Designing a nanobody against a LytTR family protein

The surface covered by the nanobody ran across a short strand of the target and onto the loops and helices around it. That target was a LytTR family DNA-binding domain-containing protein from Lactobacillaceae.

Target sequence: MAEKQNEAAAYHRENLFSYKIGPRFFSLPLKEVVYLYTEKENPGHINLLAVTRKVTFPGNLNALEAQYPMLFRCDKSYLVNLSNIANYDSKTRSLSFIDGSEAKVSFRKSRELVAKLKQMM

Starting nanobody: QVQLQESGGGLVQAGGSLRLSCAASGTTVSINPSGWYRQAPGKEREFVAAIYKDGSTLYADSVKGRFTISRDNAKNTVYLQMNSLKPEDTAVYYCAVVVMSRGDNLFGMYWGQGTQVTVSS

A model of the two together, with the target as the first chain:
Amino acid sequence: MAEKQNEAAAYHRENLFSYKIGPRFFSLPLKEVVYLYTEKENPGHINLLAVTRKVTFPGNLNALEAQYPMLFRCDKSYLVNLSNIANYDSKTRSLSFIDGSEAKVSFRKSRELVAKLKQMM
Amino acid sequence: QVQLQESGGGLVQAGGSLRLSCAASGTTVSINPSGWYRQAPGKEREFVAAIYKDGSTLYADSVKGRFTISRDNAKNTVYLQMNSLKPEDTAVYYCAVVVMSRGDNLFGMYWGQGTQVTVSS
């Protein structure tokens, strides 16, 4: 009984995205993540776009890519959650997501993306 | 031809409840992500709730704890139970399904015509 409850709680927590701002830790269900991105004018920081929140925290996109292998690096500056895809236009290499947001896919990553999308089918 | 037909909208007093239905044809809701969106006059369409193939769900913060998405695979229908309604929930509610195209690289999101929900104070 207690073991079953602990396994359910652990499963829920294991599907979390976590970040830190100063000494504080934050988390959200991984399914809420739409994408993570960087901007040239704010180096050393990651912008998280989730369905429920937008937040900026110190971090490194390469490190996050390694930590969250279910996220896809569609561009040098973008790490996206394909579980939340709404559409992909291969001619413009534009992804759109269930929250209406968009991300561009670099030419170099487009073939890999298409292969991933076919596997999801 | 994917067709989505919403029903169950109407006028309700604040604090009341409504249940929206989305009957789908030309696609299967048990294998394609489905969701609800809403658009108030003068505002952009916003995400409300989604249900995935595995039965897991996702909600916008503004509706968490008040709205519940579910589906009936036998009827090929997605539902949105809306409790504790507030005037700010007033909007046209749209059902959507993300259909994975066979034999190409594209996803497609299909929309219903919408059903009006009006919450009076």
């Amino acid at each position: 009984m207690a073991e079953k409850q602990n396994e359910a709680a652990a499963y829920h927590r294991e599907n979390l995205f976590s970040y830190k701002i100063g000494p504080r830790f934050f988390s959200l269900p991984l399914k809420e993540v739409v994408y993570l991105y960087t901007e040239k004018e704010n180096p050393g920081h990651i912008n998280l776009l989730a369905v429920t929140r937008k937040v900026t925290f110190p971090g490194n996109l390469n490190a996050l890519e390694a930590q969250y292998p279910m996220l896809f690096r569609c561009d040098k500056s973008y790490l996206v959650n394909l579980s939340n895809i709404a559409n992909y236009d291969s001619k413009t290499r534009s992804l759109s997501f269930i929250d209406g947001s968009e991300a561009k896919v670099s030419f170099r990553k487009s073939r890999e993306l298409v292969a991933k999308l076919k596997q999801m089918m | 031809q994917v067709q989505l037909q919403e029903s169950g909208g109407g006028l309700v007093q604040a604090g009341g409840s409504l249940r929206l239905s989305c009957a789908a044809s030309g696609t299967t809701v048990s294998i394609n992500p489905s969701g609800w969106y809403r658009q108030a006059p003068g505002k952009e369409r916003e995400f409300v709730a989604a249900i995935y193939k595995d039965g897991s769900t996702l909600y916008a913060d503004s509706v968490k704890g008040r709205f519940t998405i579910s589906r009936d695979n036998a009827k090929n229908t997605v539902y949105l139970q809306m409790n504790s309604l507030k005037p700010e929930d007033t909007a046209v509610y749209y059902c959507a399904v993300v259909v994975m195209s066979r034999g190409d690289n594209l996803f497609g999101m299909y929309w219903g015509q919408g059903t009006q929900v009006t919450v009076s104070s």

Every structure was computed, and every verdict on binding came from a predicted interface score rather than a measurement. Numbering is sequential along each chain, with no antibody scheme.

At the start, the nanobody's framework residues Y37 and F47 lay against target I98, and its K64 formed a salt bridge with target E32. In CDR2, Y52 and S56 hydrogen-bonded to target N84 and K31. CDR3 covered the target strand around A86 and Y88 and reached target L117 and M121. Each mutant of the nanobody was compared with the baseline, the best design up to that point.

The first mutant, L106→V in CDR3, was predicted to bind far more weakly. Leucine had rested against target Y88, and with valine no reliable binding arrangement emerged. The shorter side chain may have lacked the necessary reach.

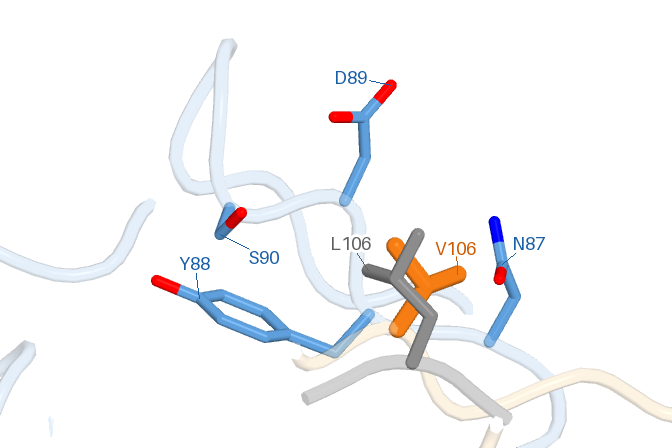
L106→V beside target N87, Y88, D89 and S90, with the old side chain gray, the new one orange and target residues blue. The close-ups each come from a single predicted structure, whose polar contacts are dashed; a bond that most other predictions lack is treated as absent in the text.

G108→Q, also in CDR3, was predicted to stabilize the complex and became the baseline. Like glycine, glutamine only grazed target A86 and N87, but the backbone of binder D104 gained a hydrogen bond to target S90. Replacing a flexible glycine may have helped indirectly by steadying the loop.

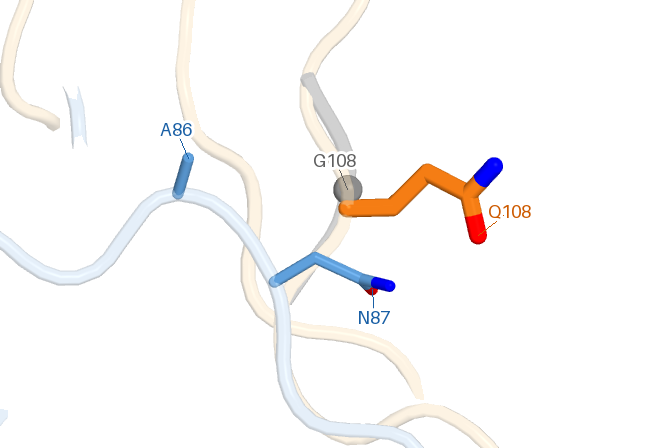
G108→Q beside target A86 and N87.

With M109→W next door, the nanobody was expected to be a much weaker binder. Methionine had sat against target A86, their backbones joined by a hydrogen bond. The mutant could not be placed with confidence, perhaps because tryptophan was too bulky beside the strand.

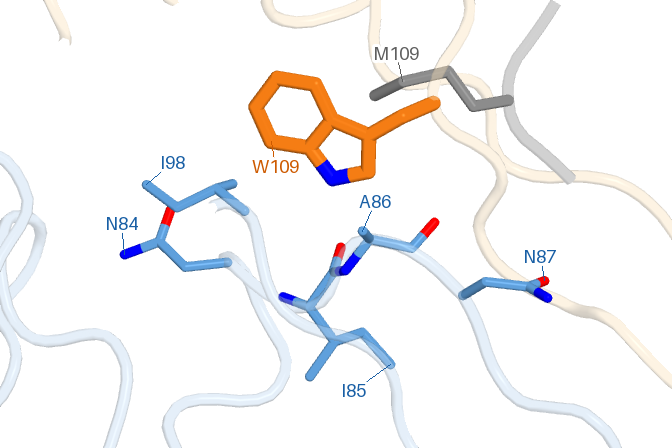
M109→W near target N84, I85, A86, N87 and I98.

Q108→Y was far inferior by the score. Glutamine had only brushed target A86 and N87, and tyrosine yielded no dependable model, so the contacts left the decline unexplained.

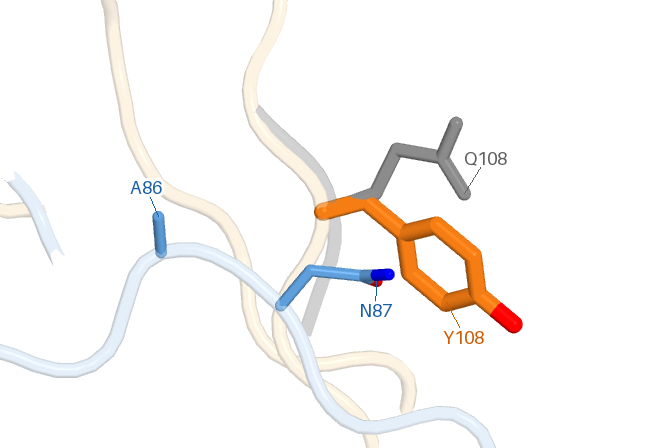
Q108→Y laid onto the earlier design's pose, beside target A86 and N87.

The CDR3 substitution N105→G was predicted to destabilize the complex. Asparagine had skimmed target N87 through S90, whereas glycine lay loosely near target L117 and K118. Binder D104 lost a hydrogen bond to target S90, and binder L106 left target V114 and L117, suggesting that a more flexible loop had slipped.

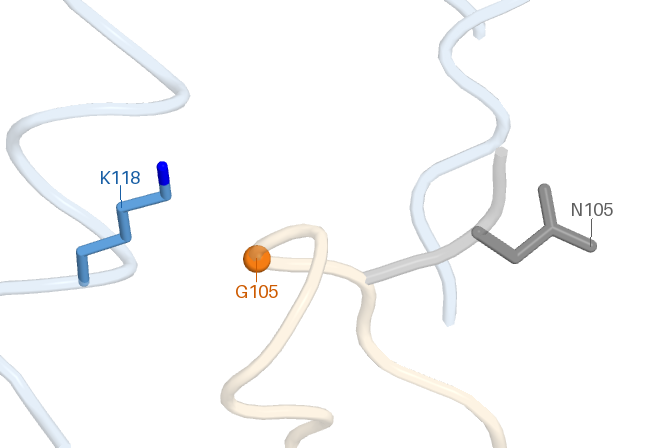
N105→G near target K118, with the old binder laid onto the new pose.

In CDR2, Y52→F together with L58→F was predicted to bind much more weakly. Tyrosine had touched target S83 and hydrogen-bonded to N84, while leucine had covered target E32 and V51. No convincing complex remained. Either the missing hydroxyl or the added bulk could have been responsible.

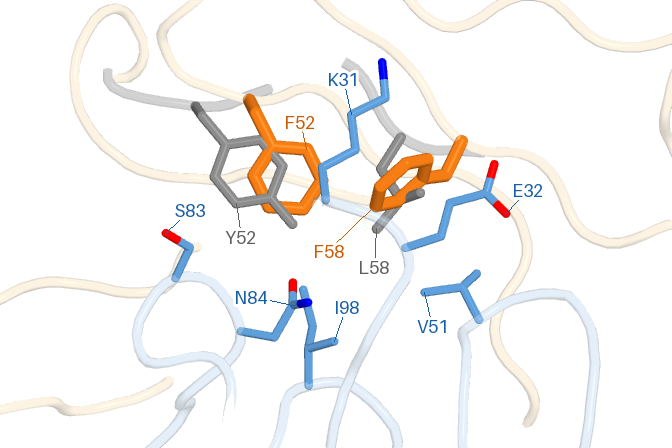
Y52→F and L58→F among target K31, E32, V51, S83, N84 and I98.

The CDR3 pair V98→I and M109→K was far inferior by the score. Both original residues had leaned on target A86, and the mutant's placement was uncertain. Crowding or a poorly accommodated charge was plausible, but the two effects could not be separated.

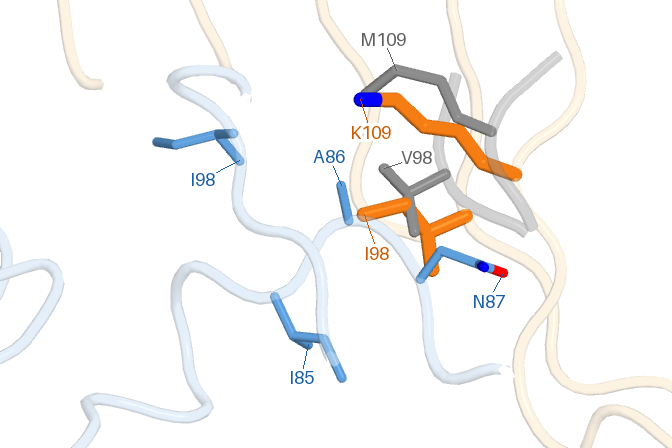
V98→I and M109→K near target I85, A86, N87 and I98.

F107→S, in CDR3, was expected to give a much weaker binder. The ring had nestled against target I85, N87 and L117, and serine produced no trustworthy arrangement. A small polar group was probably a poor match for this largely hydrophobic patch.

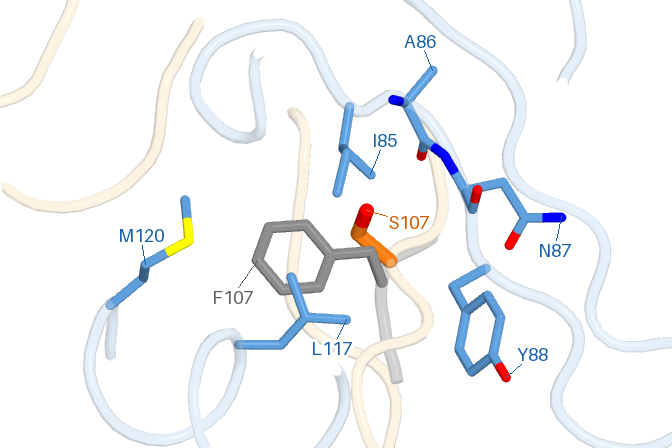
F107→S laid onto the earlier design's pose, near target I85, N87, Y88 and L117.

At the same position, F107→W was predicted to bind more weakly. Tryptophan kept those partners, reached target M120 and added a backbone hydrogen bond with target Y88. These gains did not explain the outcome, although the larger ring may have fitted awkwardly.

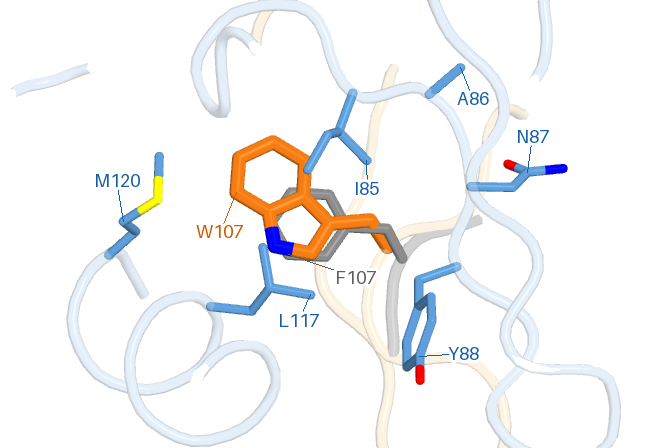
F107→W among target I85, N87, Y88, L117 and M120.

L106→F was about level by the score and was not kept. In the baseline, leucine contacted target V114 and L117 and shared a backbone hydrogen bond with target Y88. Phenylalanine gave up that bond but added contact with target K118, possibly an even trade.

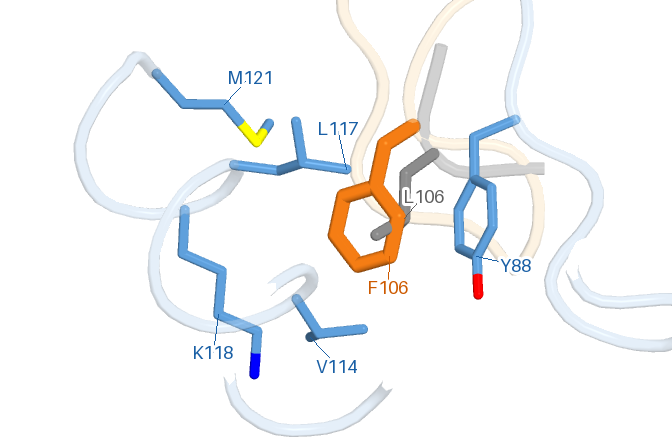
L106→F near target Y88, V114, L117, K118 and M121.

Combining D104→G and M109→Q in CDR3 gave a mutant predicted to bind more tightly, and both were carried forward. Aspartate had hydrogen-bonded to target S90 and formed a salt bridge with target K91, while glycine made no lasting contact. Glutamine stayed against target A86 without methionine's backbone bond, and binder Y37 gained packing against target I98. The contacts offered little explanation for the improvement, and neither substitution could be credited alone.

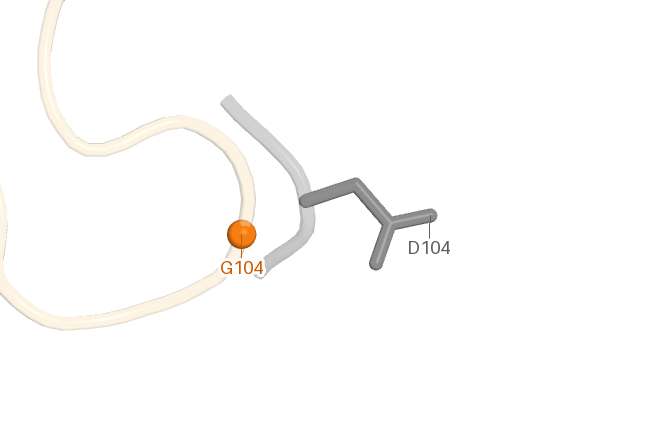
D104→G, with the old binder laid onto the new pose.

On this baseline, F107→V was predicted to bind far more tightly and was adopted. Valine kept target I85 and N87, released L117, and engaged target Y88 through both packing and a backbone hydrogen bond. Binder L106 left target V114 and L117, binder M100 took up contact with L117, and the backbone of binder N105 bonded to target S90. Compact and well suited to strands, valine may have let CDR3 settle along the target backbone.

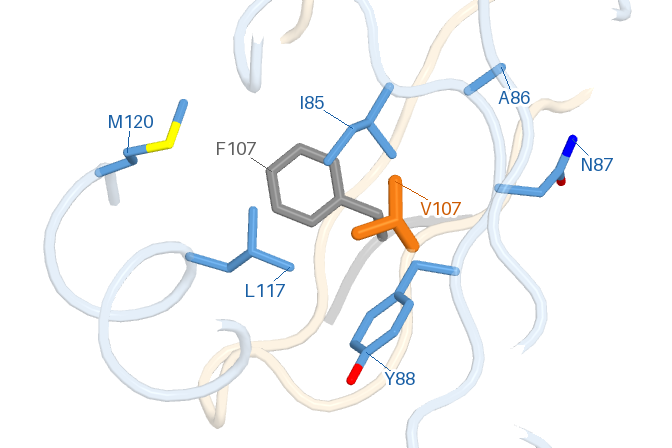
F107→V among target I85, N87, Y88 and L117.

M100→F with V107→R, both in CDR3, was predicted to destabilize the complex greatly. Phenylalanine kept target M121 but lost L117. Arginine reached target L117 and hydrogen-bonded to the target backbone at L82 and I85, but no longer packed against N87 and Y88. Binder N105 also lost its hold on target S90 and V114. The new bonds apparently could not repay the disturbance, whichever substitution caused it.

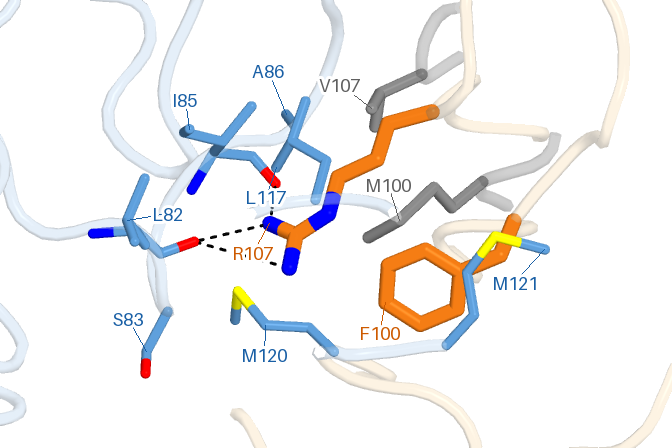
M100→F and V107→R near target L82, I85, L117 and M121.

With V98→W, the nanobody was expected to be a far weaker binder. Tryptophan retained valine's contact with target A86 and extended to target I98, while binder N105 lost touch with target V114. The large ring may have nudged CDR3 out of position.

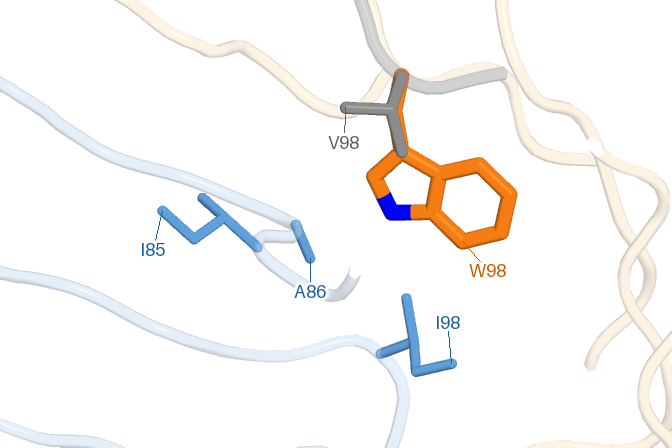
V98→W beside target I85, A86 and I98.

Back in CDR2, L58→H was greatly inferior by the score. Histidine still lay against target E32 and V51, but the framework loosened: binder F47 left target I98, binder D61 left target T52, and binder K64 lost its salt bridge to target E32. A polar ring in place of leucine seemed to unsettle that whole flank.

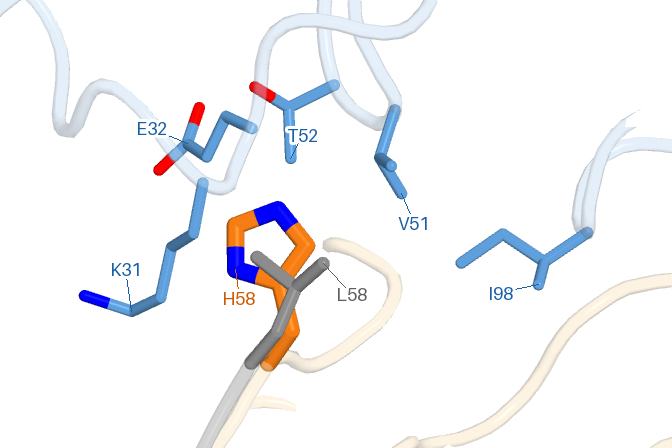
L58→H among target K31, E32, V51, T52 and I98.

Q108→Y, now tried on the current baseline, was predicted to bind about as tightly, and glutamine stayed. Both residues merely grazed target A86 and N87. The same substitution had fared very badly earlier, so the intervening CDR3 changes had apparently altered what this position tolerated.

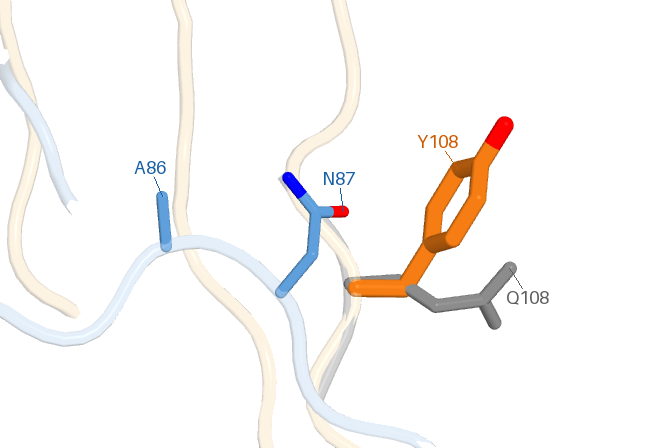
Q108→Y beside target A86 and N87.

L58→N with N105→I was predicted to bind far more weakly. Leucine had covered target E32 and V51, and binder N105 had bonded to target S90 and touched V114. With no credible model of the mutant complex, the loss could not be assigned to either site.

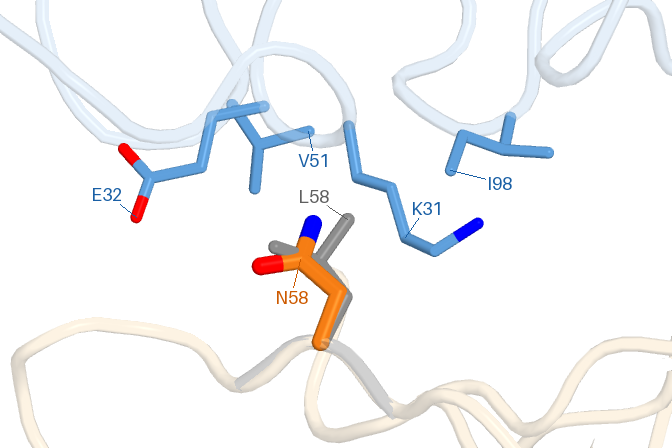
L58→N laid onto the earlier design's pose, near target K31, E32, V51 and I98.

The best design overall carried D104→G, F107→V, G108→Q and M109→Q, and was predicted to bind far more tightly than the starting nanobody, with a confidently modelled interface.

Final nanobody: QVQLQESGGGLVQAGGSLRLSCAASGTTVSINPSGWYRQAPGKEREFVAAIYKDGSTLYADSVKGRFTISRDNAKNTVYLQMNSLKPEDTAVYYCAVVVMSRGGNLVQQYWGQGTQVTVSS

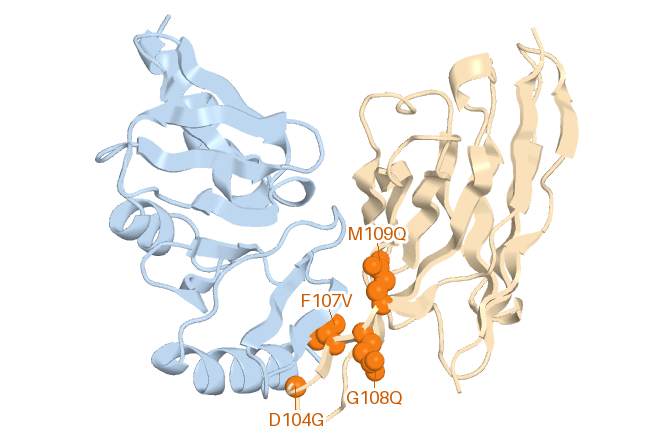
The whole final complex, with the target pale blue, the binder pale orange and side chains that differ from the start as orange spheres.

Taken together, the predictions favored a CDR3 running along the target backbone, with binder N105, V107 and Q109 hydrogen-bonded to target S90, Y88 and A86, respectively. They preferred a compact hydrophobic side chain at binder position 107, valine over tryptophan at 98, and glutamine over glycine at 108. Glycine at 104 and glutamine at 109 were supported only as a pair, and binder M100 supplied flexible hydrophobic contact with target L117 and M121.

On the other flank, the favored binder kept aromatic Y37 and F47 against target I98, aliphatic L58 against target V51 and E32, and the polar contacts of its own Y52, S56 and K64. The predictions argued against tryptophan at binder positions 98, 107 and 109, serine at 107, valine at 106, glycine at 105 and histidine at 58, each judged in the baseline where it was tried.